The binder covers a mostly helical surface of a metal-sensing transcriptional repressor from Comamonadaceae, where nonpolar side chains lie beside a short acidic stretch. The binder is an antibody Fv.

Target sequence: MSMVKDEAGKKALCDRLARVEGQLRGLQKLIQAEAESEKVAQQMTAARKALDKAFFALVATLIAEGQVDSDEVAALLLRFA

Starting Fv: VH: QVQLVQSGAEVKKPGSSVKVSCKASGGSSTGSLISWVRQAPGQGLEWMGWILVVVDVANYAQKFQGRVIITADESSNTAYMELNSLKSEDTAVYYCAKMVVFRAYEDGREVIKIDYIWGQGTMVTVSS VL: DIVLTQTPLSLPVSLGDQASISCRSSQSVVFSNGKSLLHWYLQKPGQSPKLLIYKVSELASGVPDRFSGSGSGTDFTLKISRVEAEDLGVYFCSQEGKGMRYTFGAGTKLELK

The predicted pose of the binder on its target:
Amino acid sequence: MSMVKDEAGKKALCDRLARVEGQLRGLQKLIQAEAESEKVAQQMTAARKALDKAFFALVATLIAEGQVDSDEVAALLLRFA
Amino acid sequence: QVQLVQSGAEVKKPGSSVKVSCKASGGSSTGSLISWVRQAPGQGLEWMGWILVVVDVANYAQKFQGRVIITADESSNTAYMELNSLKSEDTAVYYCAKMVVFRAYEDGREVIKIDYIWGQGTMVTVSS
Amino acid sequence: DIVLTQTPLSLPVSLGDQASISCRSSQSVVFSNGKSLLHWYLQKPGQSPKLLIYKVSELASGVPDRFSGSGSGTDFTLKISRVEAEDLGVYFCSQEGKGMRYTFGAGTKLELK
């Protein structure tokens, strides 16, 4: 059973997710303020990329903790990336 | 099809550093896992580390911890290996290799397969 | 650290011979999921290494069926049923450890008599 167990690893991943939450809250404010659609799209794209990086940080953390072998990494990348 | 092209051969003095590049072309850069392996003349293979390019996170062999820095530039789909405090024992061909993941069929089932695409190698010579 | 010992270090053959190469690990190569993470690479003269066999016995893409791998625990074997000229080169076994950290055997050079 693969899971992040190290407290430092959990904190680092949750910190990345917290930054994405902040970006999404900022995005909501832009929409409410009727910001131009290009600005909204740019900010939305940045948030999406930050979440993508959080996923790859999860993969890197699972490898570093010895939770997954190369087959399992390949599966994660092929199915969810 | 994926190709890895490495920077050219280098001659270095002891105590200096070298930075070898490995540019992937063809195929997606997302999720790239790039390994670095070296081979001294007439010797076997020695794994140095790998990097997950998207997040620029690397893991190193114990032997090289503190002397090797593996980095990546996602926008150019290029990985780098920097080896510091060079010694004559660091004379070797340095390879990058990318894990390639694909779907295949075995016994009517879809399975996930791994292979590796290797760069052409970069000769680094450390001499006085 | 796991040490991989390959025997022989040099294996002279004639074309058409059977060939057998041994790889012995100093510790079990079994990962926590029960899989033996022992791989084989071939490096032909003047070329980069290439994956030949993955996880003991799974042939990599394009590898002909005259190649086979077997073994368990700490003892592993690569066999070639009929050596062809394209098979000449250096064979490395490799162990995948935790954190996808790899080690390699010293290599076995398959060469013509």

Numbering is sequential along each chain. Binder residues are marked VH or VL, and unmarked residues belong to the target. Each design is compared with the parent sequence, the best one so far. All structures and effects come from a prediction model, and real binding may differ.

## Design 1

Problem: What do VH G31N and VH L33E do together in CDR-H1?

Solution: The design comes out far behind in the prediction. VH N31 only grazes F56 and L77, as glycine does, while VH E33 loses leucine's faint contact with V73. VH L52 also slips off F56 and V59. A charge beside this nonpolar surface may be costly, but neither mutation is tested alone.

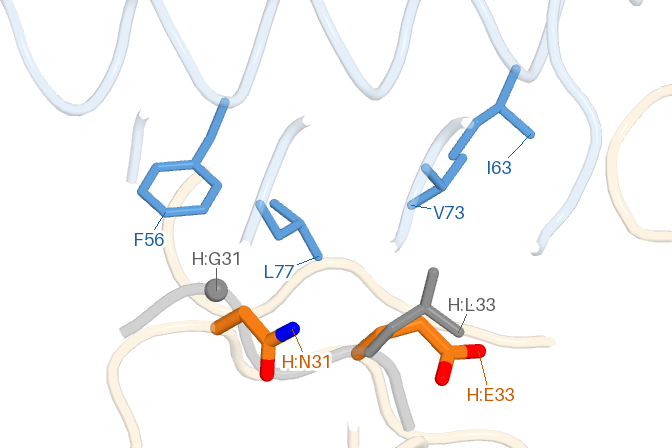
VH G31N and VH L33E near F56, I63, V73 and L77, with old side chains gray, new ones orange and target residues blue. In every panel, a dashed line is a polar contact in that particular model; the description keeps to bonds found in a majority of the models.

## Design 2

Problem: How does VL M100N in CDR-L3 fare?

Solution: The predicted effect is strongly negative. Methionine packs against I63, S70 and V73, whereas the shorter, polar asparagine only brushes I63 and S70. This spot appears to need a long nonpolar side chain.

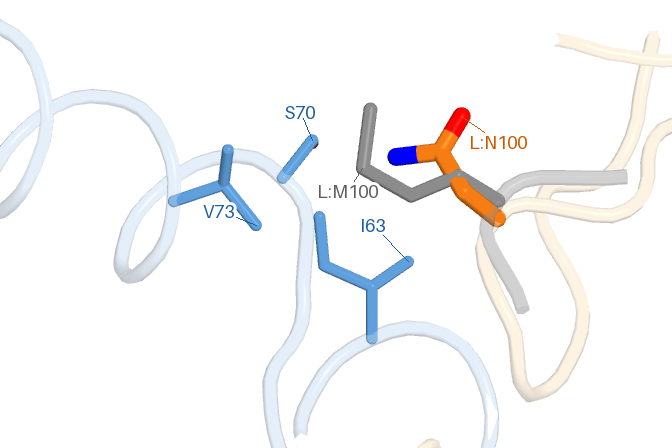
VL M100N beside I63, S70 and V73.

## Design 3

Problem: What follows from VH M99F in CDR-H3?

Solution: It comes out ahead in the prediction. Methionine rests on A74 alone, but phenylalanine spans S70, V73 and A74. The broad ring probably covers this helix better, even though VH I114 loses its hold on S70 and A74. VH M99F joins the parent sequence.

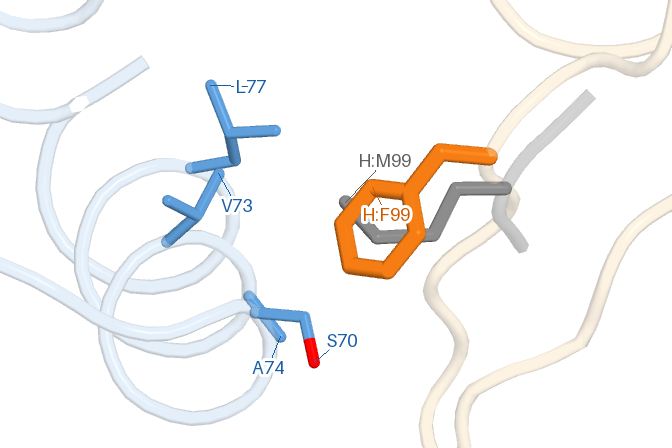
VH M99F with S70, V73, A74 and L77.

## Design 4

Problem: What happens with VH L33M in CDR-H1 and VL Y54L in the framework?

Solution: The prediction is about level. Either residue at VH 33 barely reaches I63. VL L54 gives up tyrosine's packing on D71 and its hydrogen bonds to S70 and the D71 backbone. Those bonds may add little, perhaps because water can replace them.

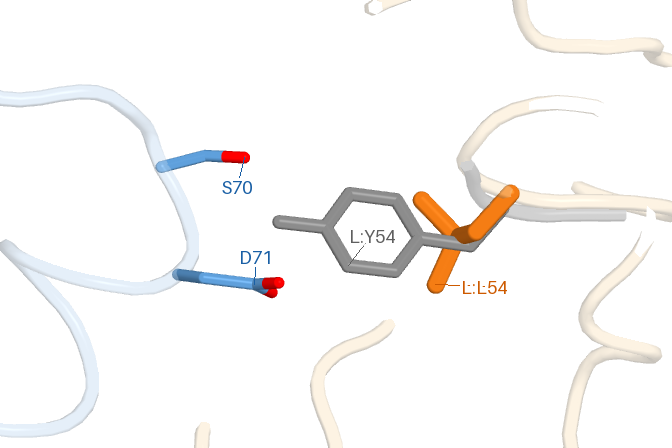
VL Y54L near S70 and D71.

## Design 5

Problem: How do VH V55I in CDR-H2 and VL K55R in CDR-L2 compare with the parent sequence?

Solution: They come out neither ahead nor behind. VH I55 lies against K53, F56 and A57 just as valine does, and VL R55 keeps the salt bridge to D71. Both preserve the existing chemistry, although neighboring contacts shift.

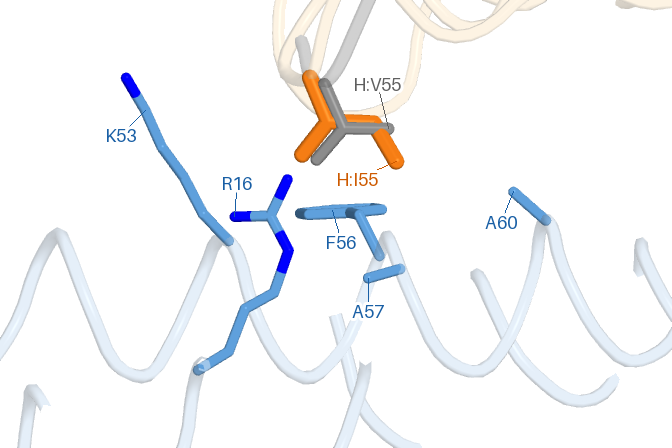
VH V55I among K53, F56, A57 and A60.

## Design 6

Problem: What does VH V101P do in CDR-H3?

Solution: Its predicted effect is positive. Proline keeps valine's contacts with A74 and L78 and adds L77. VH F99 now reaches L77 too, and VH I114 meets S70 and D71. The compact ring may help by shaping the loop against the helix. VH V101P is carried forward alongside VH M99F.

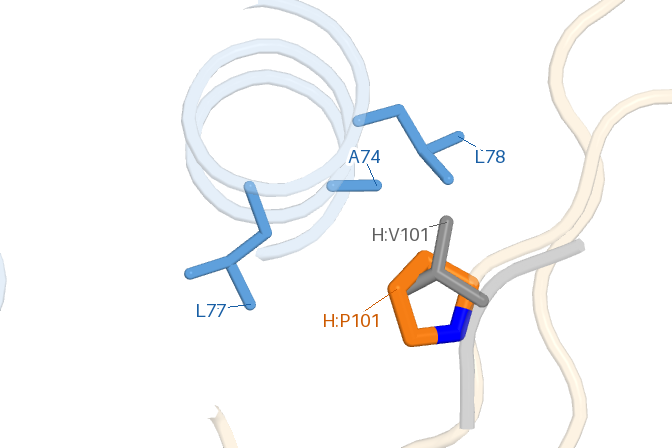
VH V101P against A74, L77 and L78.

## Design 7

Problem: How does VH R103Y in CDR-H3 turn out?

Solution: The predicted effect is neutral. Tyrosine still packs on L78 but lacks arginine's hydrogen bond to its backbone, suggesting that this bond is dispensable.

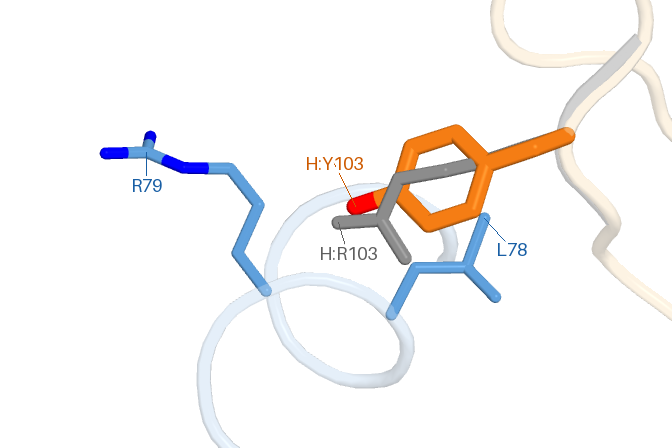
VH R103Y beside L78 and R79.

## Design 8

Problem: What comes of pairing VH F99N with VL F31Y in CDR-L1?

Solution: The pair falls far behind in the prediction. VH N99 only grazes S70, abandoning the ring's packing on V73, A74 and L77. VL Y31 stays against V68 and D69 and adds a hydrogen bond to the V68 backbone. The lost nonpolar cover is the likelier cause, though the pairing leaves that open.

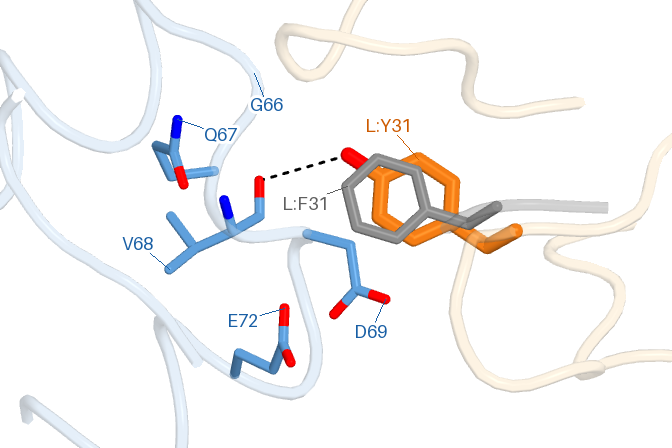
VL F31Y near G66, Q67, V68 and D69.

## Design 9

Problem: What is the effect of VH G31S in CDR-H1?

Solution: The prediction hardly moves. Serine packs on F56, which glycine barely reaches, but VH T30 lets go of the same ring. One contact seems to replace the other.

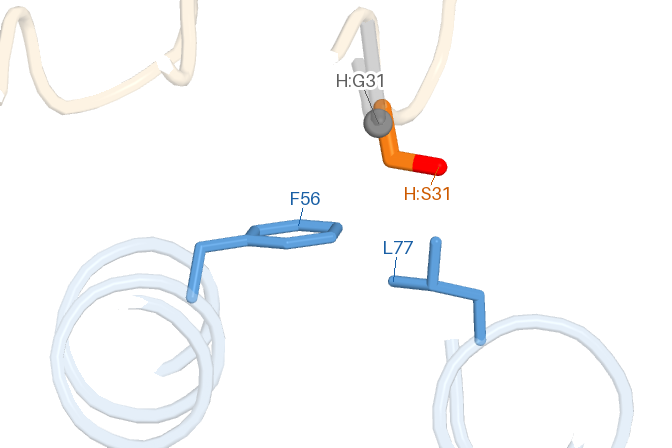
VH G31S near F56 and L77.

## Design 10

Problem: What does VL K55R do on its own?

Solution: It comes out level with the parent sequence. Arginine, like lysine, lies against D71 and forms a salt bridge with it, so either positive side chain appears to serve.

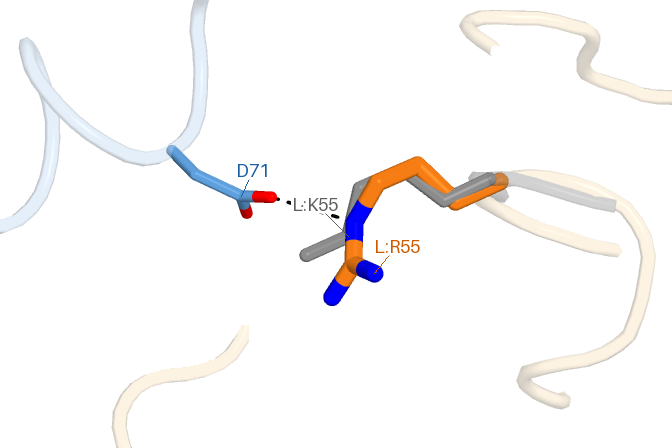
VL K55R beside D71.

## Design 11

Problem: How does VH T30V in CDR-H1 fare?

Solution: There is little predicted change. Valine has nearly the shape of threonine and rests on F56 in its place, so the hydroxyl seems unimportant here.

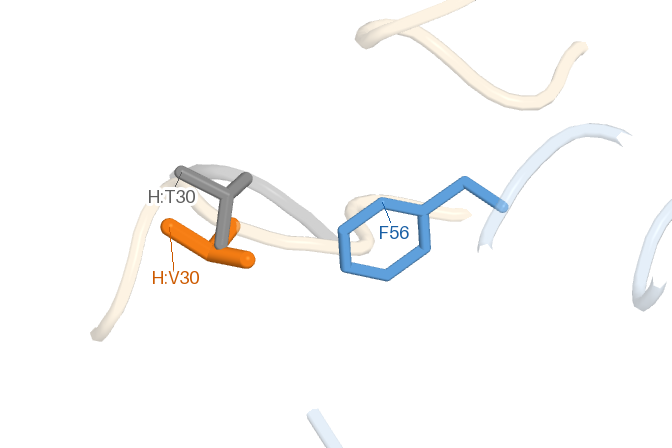
VH T30V next to F56.

## Design 12

Problem: What happens when VH L52N in CDR-H2 accompanies VL G99F in CDR-L3?

Solution: The predicted effect is negative, and large. VH N52 scarcely meets F56 and A60, both of which leucine packs against. VL F99 gains contact with A64, E65 and G66, where glycine only skims I63 and G66. Lost packing could explain the result, as could strain from replacing a loop glycine.

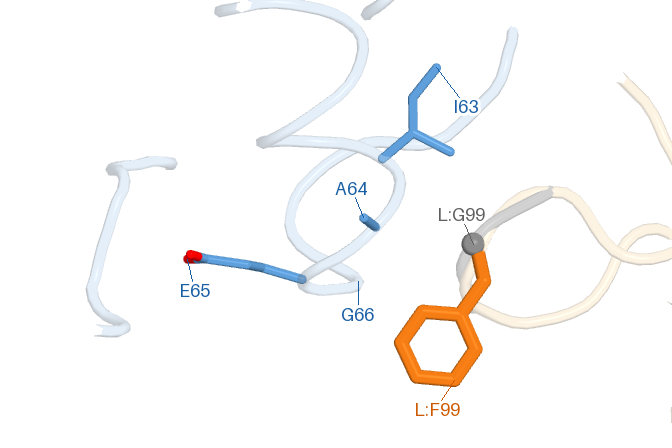
VL G99F along I63, A64, E65 and G66.

## Design 13

Problem: Where do VH P101Y and VL Y54F leave the design?

Solution: It finishes about even in the prediction. VH Y101 covers A74, L77 and L78 as proline does. VL F54 packs on D71, which tyrosine only brushes in this parent. Elsewhere VH F99 loses L77 and VL M100 loses V73, so gains and losses may cancel.

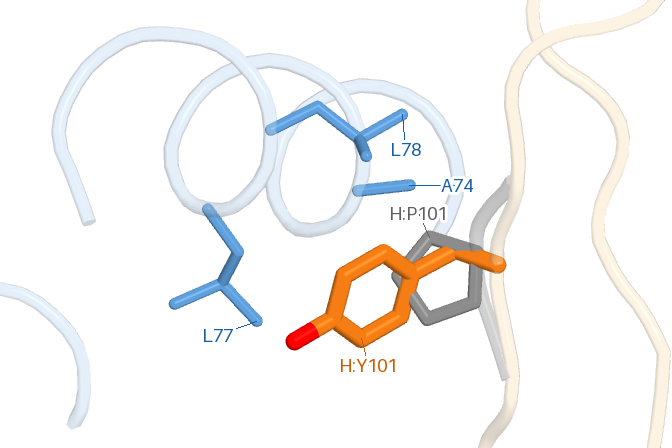
VH P101Y over A74, L77 and L78.

## Design 14

Problem: What does VH I112R change in CDR-H3?

Solution: Its predicted effect is negligible. Arginine retains isoleucine's packing on A75 and L78, adds A74 and forms a salt bridge with D71. However, VL K35 loses its own bridge to D71, which may simply be trading partners.

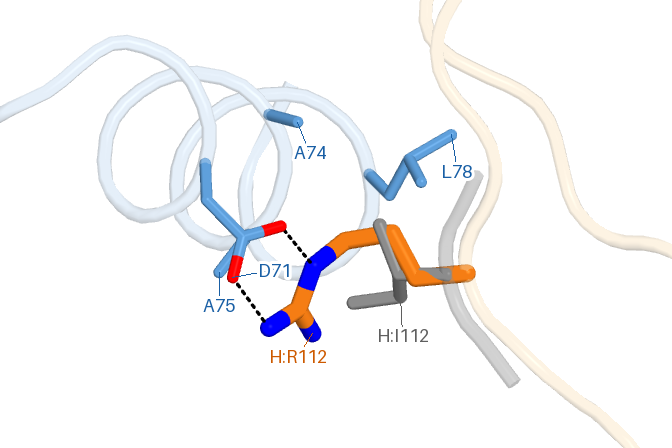
VH I112R with D71, A74, A75 and L78.

## Design 15

Problem: How do VH T30S and VH R103H perform together?

Solution: The prediction puts them alongside the parent sequence. VH S30 largely withdraws from F56, and VH H103 stays on L78 without arginine's backbone hydrogen bond. Both positions again look tolerant.

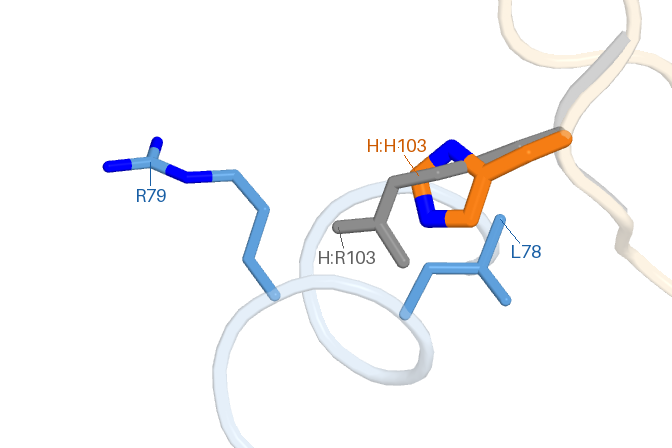
VH R103H near L78 and R79.

## Design 16

Problem: What follows from VL K55Y?

Solution: The predicted outcome is essentially unchanged. Tyrosine gives up the salt bridge to D71 but packs on D69 and D71, and it hydrogen bonds to D69, S70 and the backbone of S70 and D71. These neutral polar contacts apparently stand in for the charge pair.

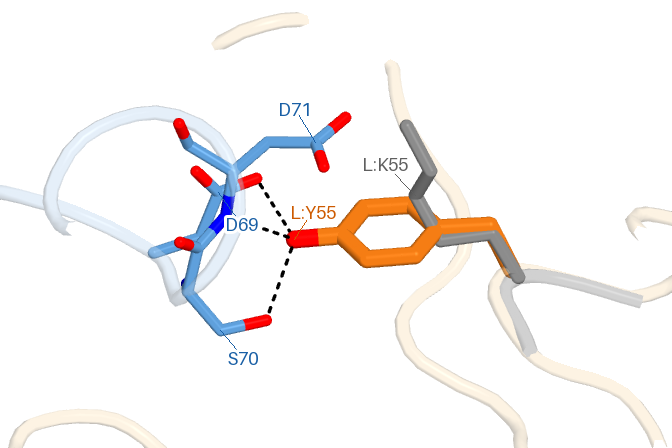
VL K55Y beside D69, S70 and D71.

## Design 17

Problem: What do VH L52S and VH P101E do in combination?

Solution: They come out behind in the prediction. VH S52 loses F56 and barely reaches A60, while VH V55 leaves K53 and VH V57 leaves A60. VH E101 keeps proline's contacts with A74, L77 and L78 but brings a charge to nonpolar ground. Either mutation could be responsible.

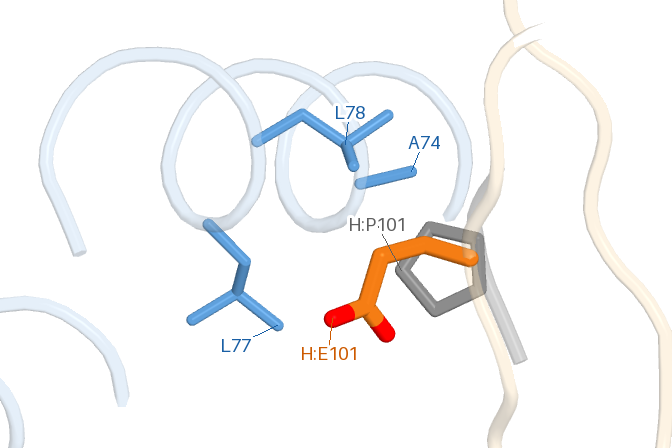
VH P101E against A74, L77 and L78.

## Design 18

Problem: What is the result of VH V57I in CDR-H2 with VL F31D?

Solution: The predicted effect is positive. VH I57 extends valine's contact with A60 to A57, and VH W50 gains A60 and A64. VL D31 gives up packing on V68 and D69 and sits near the like charge of D69, which loses a hydrogen bond from VL N33 but gains a salt bridge from VL K35. Added packing may outweigh the repulsion, but the two mutations cannot be judged separately. Both are kept.

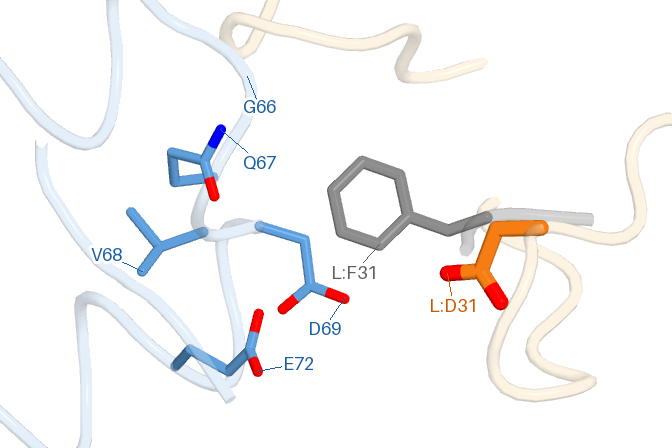
VL F31D near G66, Q67, V68 and D69.

## The resulting sequence

The best design overall is design 18, carrying VH V57I, VH M99F, VH V101P and VL F31D. It comes out far ahead of the starting Fv in the prediction, and its interface is modelled with confidence.

Final Fv: VH: QVQLVQSGAEVKKPGSSVKVSCKASGGSSTGSLISWVRQAPGQGLEWMGWILVVVDIANYAQKFQGRVIITADESSNTAYMELNSLKSEDTAVYYCAKFVPFRAYEDGREVIKIDYIWGQGTMVTVSS VL: DIVLTQTPLSLPVSLGDQASISCRSSQSVVDSNGKSLLHWYLQKPGQSPKLLIYKVSELASGVPDRFSGSGSGTDFTLKISRVEAEDLGVYFCSQEGKGMRYTFGAGTKLELK

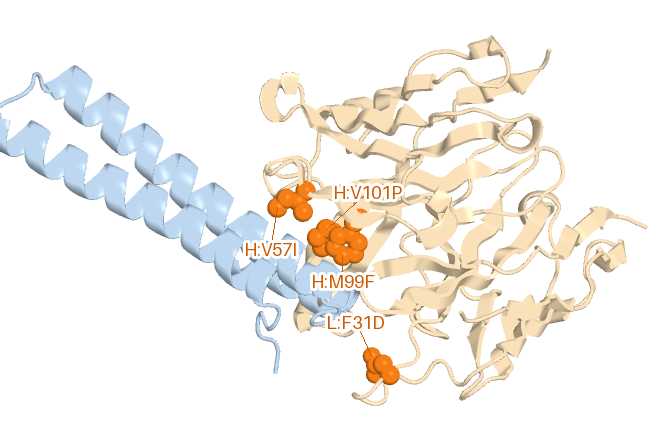
The final complex, with the target pale blue, the binder pale orange and side chains that differ from the start as orange spheres.

## What this target wants

The predictions favor nonpolar cover on the target's helices. Over V73, A74, L77 and L78, they favor an aromatic ring at VH 99 and proline over valine at VH 101, where tyrosine also appears acceptable. They favor a long nonpolar residue at VL 100, reaching I63 and V73. Around F56, A57 and A60, the best design uses leucine at VH 52 and branched nonpolar residues at VH 55 and VH 57, with VH W50 alongside.

The stretch from D69 to D71 accepts varied partners. Lysine, arginine and tyrosine at VL 55 are predicted to do about equally well, and extra hydrogen bonds or salt bridges bring no evident gain. VH 30, VH 103 and VL 54 also tolerate change.

The predictions argue against small polar residues at the main packing positions. That evidence is direct for VL 100 and comes from paired mutations for VH 52 and VH 99. More tentatively, they also argue against glutamate facing the nonpolar surface at VH 33 or VH 101.